# Interface variants of a minibinder against molybdenum cofactor guanylyltransferase

The starting design is a helical minibinder of 93 residues, modelled against molybdenum cofactor guanylyltransferase.

Target sequence: MILGVVLAGGQSSRFGSDKALATLGGRSLLSRSIGTLNAWCDEVVIAGRESGPETGTTRCISDWPAPGMGPLGGIAAGLRHANENRFDSVLTCSVDSFDLPADLPGLLANPPCFLGDQPVIGHWPANAASVVETILASDSKHSMREFAEAIGATNVKSGAKPANINTPADLAAAEKRNGI

Starting binder sequence: SRRMEEIMERIEELIEELKENGASEELIWEAAEFADDSADYFFRLPNRTQAEEDLMWAAWDLHYYLKYEEVEYDDLLEYMEEMRDATEAVLAQ

Backbone model:
Amino acid sequence: MILGVVLAGGQSSRFGSDKALATLGGRSLLSRSIGTLNAWCDEVVIAGRESGPETGTTRCISDWPAPGMGPLGGIAAGLRHANENRFDSVLTCSVDSFDLPADLPGLLANPPCFLGDQPVIGHWPANAASVVETILASDSKHSMREFAEAIGATNVKSGAKPANINTPADLAAAEKRNGI
Amino acid sequence: SRRMEEIMERIEELIEELKENGASEELIWEAAEFADDSADYFFRLPNRTQAEEDLMWAAWDLHYYLKYEEVEYDDLLEYMEEMRDATEAVLAQ
Repeated sequence: MILGVVLAGGQSSRFGSDKALATLGGRSLLSRSIGTLNAWCDEVVIAGRESGPETGTTRCISDWPAPGMGPLGGIAAGLRHANENRFDSVLTCSVDSFDLPADLPGLLANPPCFLGDQPVIGHWPANAASVVETILASDSKHSMREFAEAIGATNVKSGAKPANINTPADLAAAEKRNGI
Repeated sequence: SRRMEEIMERIEELIEELKENGASEELIWEAAEFADDSADYFFRLPNRTQAEEDLMWAAWDLHYYLKYEEVEYDDLLEYMEEMRDATEAVLAQ
């Protein structure tokens, strides 16, 4: 069983408003991320965001051990939830990510692995929880590299970089590419 | 290479801006975008050297710090200096 985790923590001040609620083609970025992972995963949770009208029936979990821990905080929360609920692995993406490869489950079929142009898009075995917890409990930086190397994660190349939605200009560009 | 000289010049400009004016919202935006663009360039190289791999990761770590964490001056300076040092290592090859 695969748990999908939308990494919805992070600093929305760059966007000028709540990025998760920004719409693309009439759907919020958050809704799009949830929908995409629901097609591939047995359950989807949102990490780093409280439940509200925008999250619907999708479960929210808090970043571990606290907000502001970088993407590893949401990954750790997801892995802990996966262990508690007997999932074998976690597939993560960021709420920022748009235009994920349609064959992402095939590209990331063999955890531990990640998409090399956006390391937060990855497939992590549930037993990686102790590694990420150790990194976050240490005085070290919250390094994606340290995590990926410690668990021996494979860097998987795709043919095209998924779009990141970081600014209003990025959103406008994504709308043009999709004929909106 | 010219791209490496541009990366070095830019990271040094960002470090100087940080030291002079602190971690302004504009600096955070510019540094996060610069780090992402730099990492993407190295990701697309067909045969990265170890130094290029180290720089690619330093750039991703800086990007994710700026995007996800609350920015503190000493931490941001450390991330930026690590990327600058990784850039120097590539230039020294």

Binder helix 3 supplies much of the interface. Its Trp57, Trp60 and Tyr64 gather around target Pro119, Tyr68 lies against glycine-rich target loops, and Asp54 and Lys67 form salt bridges with target Arg145 and Asp96, respectively. Helix 2 reaches target Asp117, Lys157 and Lys161, while helix 4 meets target Lys141. All structures and binding changes described here are computed predictions, not laboratory measurements.

## 1. Trp57→Lys

Trp57→Lys is predicted to diminish binding sharply. The binder's indole originally rests against target Phe114, Pro119, Met144 and Arg145, whereas the lysine variant cannot be placed reliably. A flexible cation is probably a poor substitute for a broad ring on this largely nonpolar patch. The starting design remains the current lead.

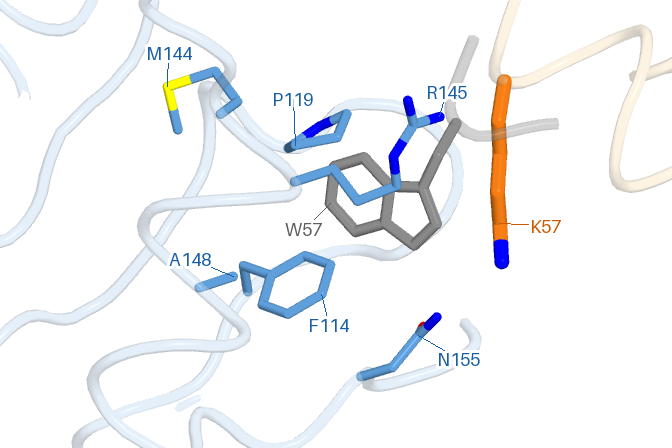
Binder Trp57→Lys, with the old side chain in gray, the new one in orange, and target residues including Phe114, Pro119, Met144 and Arg145 in blue. Dashes in these pictures mark polar contacts in a single prediction; the description keeps to bonds found in a majority of the models.

## 2. Trp57→Glu + Tyr64→Met + Tyr79→Leu

Together, Trp57→Glu + Tyr64→Met + Tyr79→Leu are predicted to diminish binding greatly and are dropped. Besides its position 57 indole, the binder gives up Tyr64's ring against target Pro71, Pro119, Val120 and Met144, and Tyr79's against target Lys141. No dependable complex emerges. Lost aromatic packing is a plausible cause, but the individual effects cannot be separated.

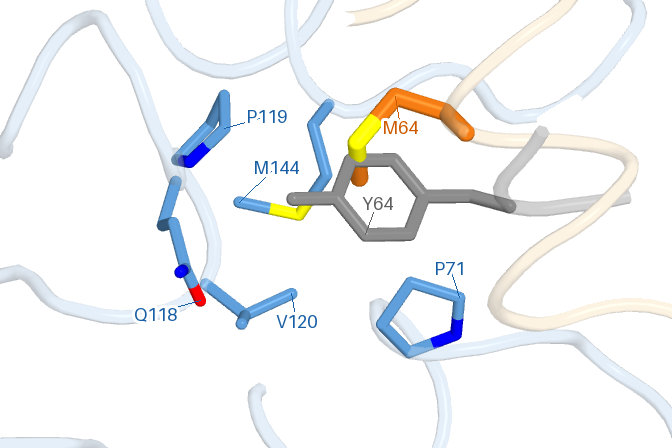
Binder Tyr64→Met beside target Pro71, Pro119, Val120 and Met144.

## 3. Trp29→Glu + Tyr64→Phe + Glu70→Asp

The combination Trp29→Glu + Tyr64→Phe + Glu70→Asp is predicted to diminish binding, leaving the current lead in place. Binder Glu29 loses the tryptophan's contacts with target Phe15 and Thr167, Phe64 keeps the tyrosine's partners, and loop position 70 only grazes the target in either form. Elsewhere, binder Asp40 and Tyr68 lose packing with target Lys161 and Gly9, respectively. No single mutation can be blamed.

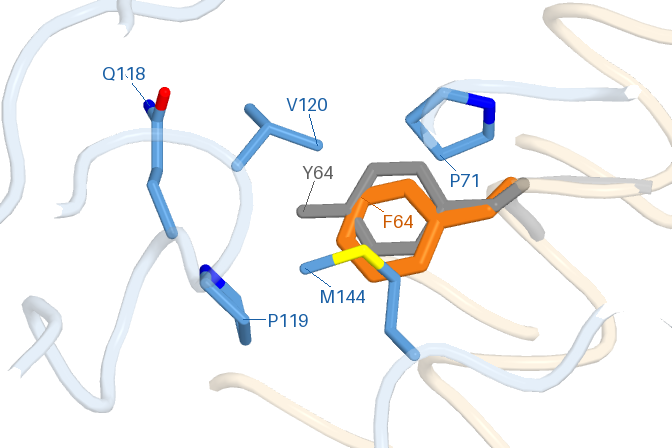
Binder Tyr64→Phe with target Pro71, Pro119, Val120 and Met144.

## 4. Tyr68→Trp

Tyr68→Trp is predicted to boost binding, and this design becomes the current lead. At the end of binder helix 3, tyrosine lies against target Gly9, Gly10, Gly70 and Pro71 and hydrogen-bonds to Ser94. Tryptophan gives up that bond but keeps the packing and also reaches target Leu7. Glycines leave the backbone accessible to a flat ring, and the larger indole probably covers this surface more fully.

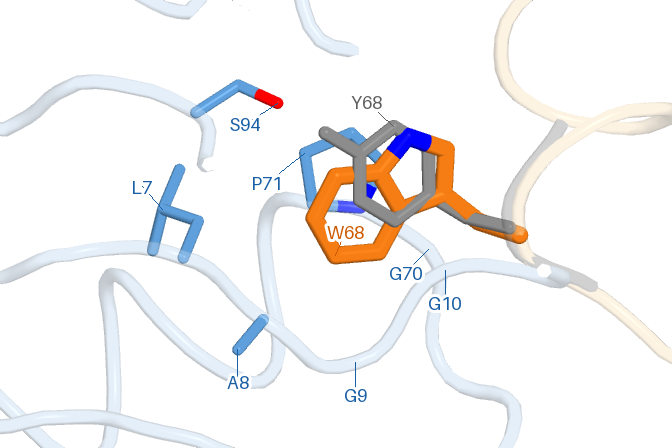
Binder Tyr68→Trp among target Leu7, Gly9, Gly10, Gly70, Pro71 and Ser94.

## 5. Trp68→Ile

Relative to the current lead, Trp68→Ile is predicted to diminish binding. The indole's packing disappears, leaving a backbone hydrogen bond to target Arg14, and binder Tyr64 and Glu69 lose touch with target Met144 and Met69, respectively. A short, branched side chain apparently cannot span the surface that either aromatic residue covers. Trp68 stays.

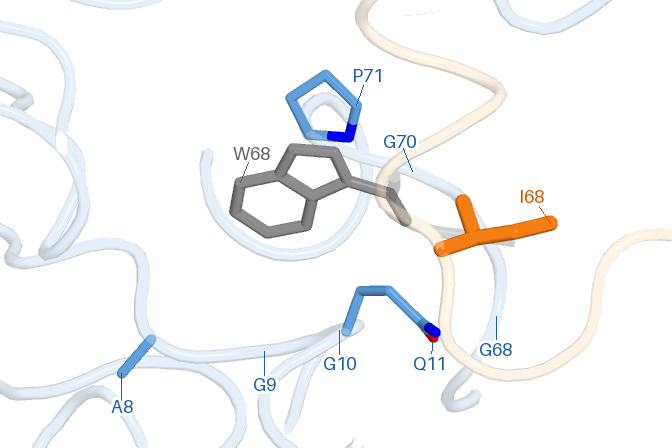
Binder Trp68→Ile near target Gly9, Gly10, Gly70 and Pro71.

## 6. Glu78→Asp

Predicted binding is essentially unchanged by Glu78→Asp, which is not carried forward. On binder helix 4, glutamate leans against target Lys141, while the shorter aspartate keeps the charge but scarcely reaches it. That packing seems to contribute little.

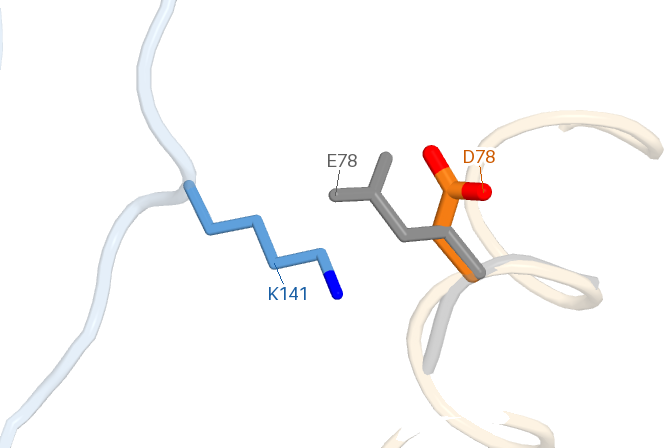
Binder Glu78→Asp and target Lys141.

## 7. Trp57→Glu

On its own, Trp57→Glu is predicted to diminish binding severely and is discarded. Glutamate forms a salt bridge with target Arg145 but abandons Phe114, Pro119 and Met144 and sits near the like-charged Glu149. Binder Asp61 also loses its hydrogen bond to the target Met144 backbone. Since either charge fares badly at position 57, the likeliest requirement is the indole's broad nonpolar face.

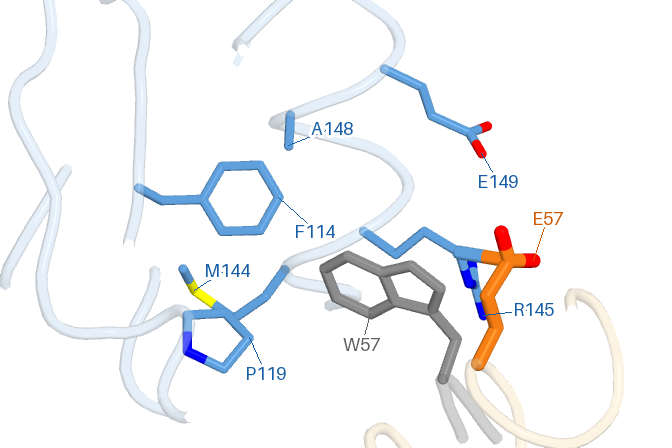
Binder Trp57→Glu with target Phe114, Pro119, Met144, Arg145 and Glu149.

## 8. Glu25→Ile

Glu25→Ile is predicted to leave binding about the same. On binder helix 2, glutamate has no persistent partner, whereas isoleucine touches target Arg14, and binder Lys67 gains a hydrogen bond to target Asn164. These added contacts bring no evident advantage, so the current lead keeps Glu25.

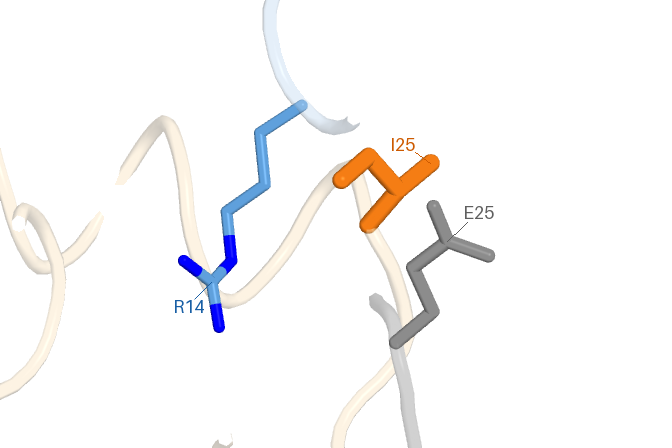
Binder Glu25→Ile beside target Arg14.

## 9. Asp61→Tyr

The mutation Asp61→Tyr is predicted to diminish binding drastically and is set aside. From binder helix 3, aspartate nestles against target Ser143, hydrogen-bonding to it and to the backbone of Met144. With tyrosine, the binder has no trustworthy placement. The bulky ring may crowd a site suited to a small hydrogen-bond acceptor.

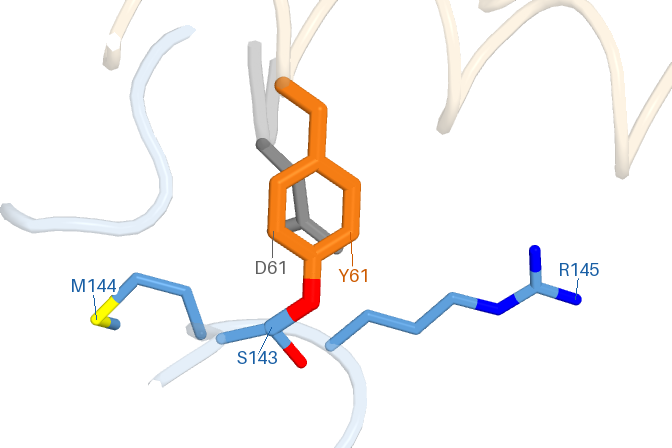
Binder Asp61→Tyr next to target Ser143, Met144 and Arg145.

## 10. Trp29→Glu

With Trp29→Glu alone, predicted binding holds steady and the current lead stands. Binder Trp29 now rests against target Arg14, and glutamate does likewise, suggesting that this site needs no aromatic ring. The loss in design 3 may therefore involve its other mutations, although that design also differs in carrying Tyr68.

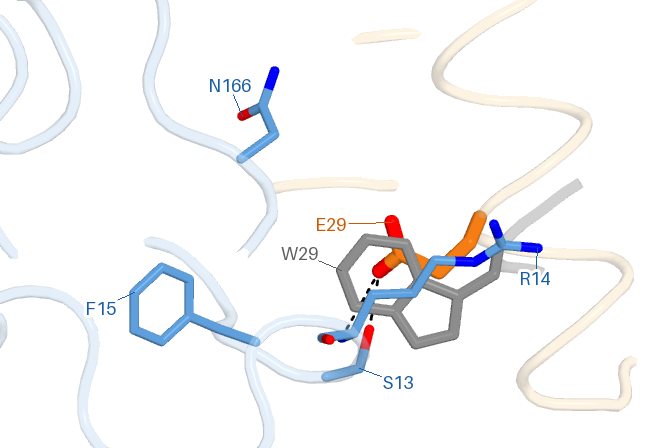
Binder Trp29→Glu near target Ser13, Arg14, Phe15 and Asn166.

## 11. Tyr64→Gln

Tyr64→Gln makes little difference to predicted binding and is not retained. Glutamine keeps contact with target Pro71 but loses Pro119, Val120 and Met144. Binder Trp60 exchanges target Gly116 and Asp117 for Val120, binder Phe43 reaches target Pro119, and binder Asp36 pairs with target Arg14. These adjustments may offset both the missing ring and the loss of binder Asp61's hydrogen bond to target Ser143.

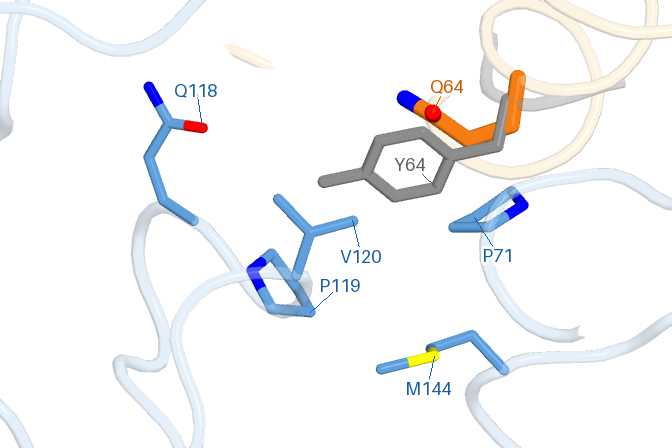
Binder Tyr64→Gln among target Pro71, Gln118, Pro119, Val120 and Met144.

## 12. Trp29→Asp

Trp29→Asp is predicted neither to boost nor to diminish binding appreciably, so Trp29 remains. Aspartate preserves the contact with target Arg14 and adds a salt bridge to it. The cost of stripping water from both charges may cancel that gain, and position 29 again appears tolerant.

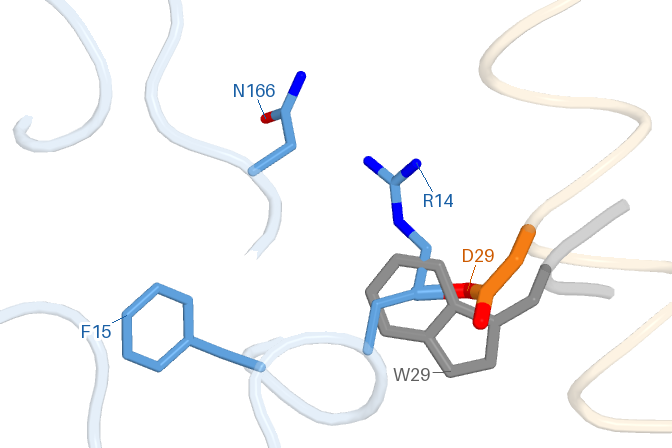
Binder Trp29→Asp with target Arg14, Phe15 and Asn166.

## 13. Phe43→Asn

Phe43→Asn is predicted to boost binding and joins Trp68 in the current lead. On binder helix 2, phenylalanine simply lies against target Gly116 and Asp117. Asparagine stays against Gly116 and hydrogen-bonds to its backbone, as well as to target Asp117 and Asn155. An amide can both donate and accept hydrogen bonds, which probably suits this polar surface better. Elsewhere, binder Tyr64 gains a hydrogen bond to the target Val120 backbone, while binder Asp40 comes close to the similarly charged target Asp117.

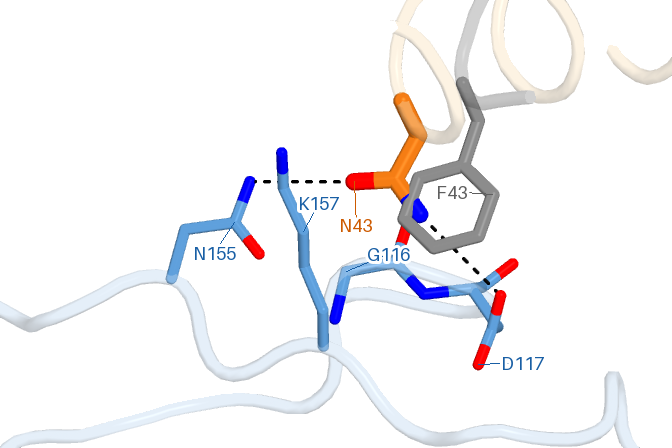
Binder Phe43→Asn beside target Gly116, Asp117, Asn155 and Lys157.

## 14. Glu33→Ser

Glu33→Ser leaves predicted binding much as it is, and the current lead is unchanged. Neither side chain engages the target consistently from this position on binder helix 2. Binder Asp36 and Lys67 gain hydrogen bonds to target Asn164, without discernible benefit.

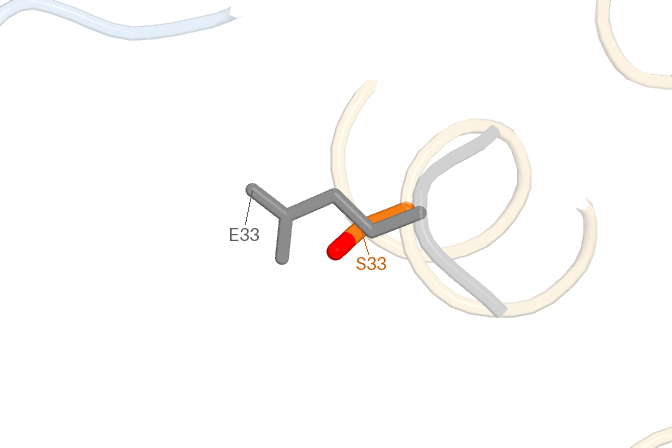
Binder Glu33→Ser, with no target residue near enough to be shown.

## 15. Glu33→Ser + Asp40→Val + Arg48→Gln

Glu33→Ser + Asp40→Val + Arg48→Gln is predicted to boost binding, and all three mutations are kept. Binder Val40 sacrifices a salt bridge with target Lys161 but fits against both Lys161 and Asp117, without placing a negative charge beside the latter. Binder Gln48, in a loop, makes no lasting contact but removes a positive charge near target Lys157. Binder Ser33 only brushes target Asn166 and Thr167.

Among other shifts, binder Asp36 gains hydrogen bonds to target Asn164 and Asn166, while binder Asp61 loses its bond to target Ser143. Relief of charge repulsion plausibly explains the gain. Since Glu33→Ser alone is neutral, one or both of the other mutations are probably needed, though neither is tested separately.

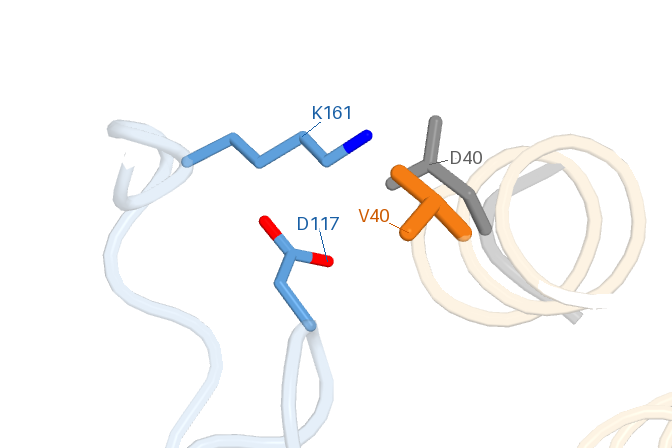
Binder Asp40→Val with target Asp117 and Lys161.

## The final design and what the target favors

Design 15 is the best overall. Its mutations, Glu33→Ser + Asp40→Val + Phe43→Asn + Arg48→Gln + Tyr68→Trp, are together predicted to boost binding greatly over the start, and its interface is modelled with confidence.

Final binder sequence: SRRMEEIMERIEELIEELKENGASEELIWEAASFADDSAVYFNRLPNQTQAEEDLMWAAWDLHYYLKWEEVEYDDLLEYMEEMRDATEAVLAQ

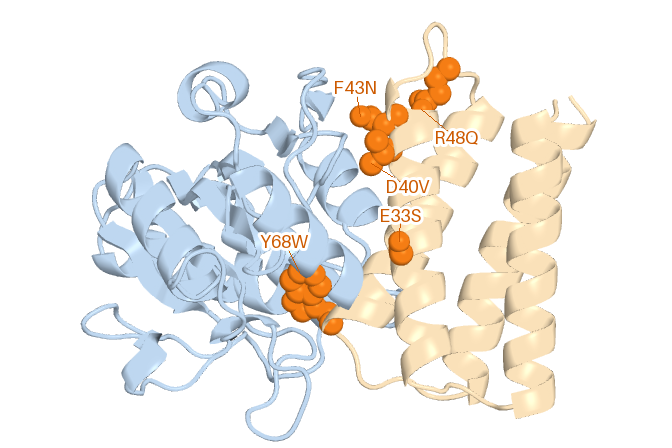
The whole final complex, with the target in pale blue, the binder in pale orange, and side chains that differ from the start as orange spheres.

The predictions favor large aromatic anchors on binder helix 3: Trp57 against target Phe114, Pro119 and Met144, and Trp68 against target Leu7, Pro71 and the nearby glycines. On helix 2, they favor a small amide at position 43 that can hydrogen-bond around target Gly116, Asp117 and Asn155. Uncharged residues at binder positions 40 and 48 are favored as a set with Ser33. Binder Asp54, Lys67 and Glu82 retain salt bridges with target Arg145, Asp96 and Lys141, respectively, although their importance is untested.

Binder positions 25, 29, 33, 64 and 78 tolerate the single mutations tried. The predictions argue against a charged residue at position 57, a bulky ring like tyrosine at 61, and a short, branched side chain like isoleucine at 68. More tentatively, they also disfavor like charges beside target Asp117 and Lys157.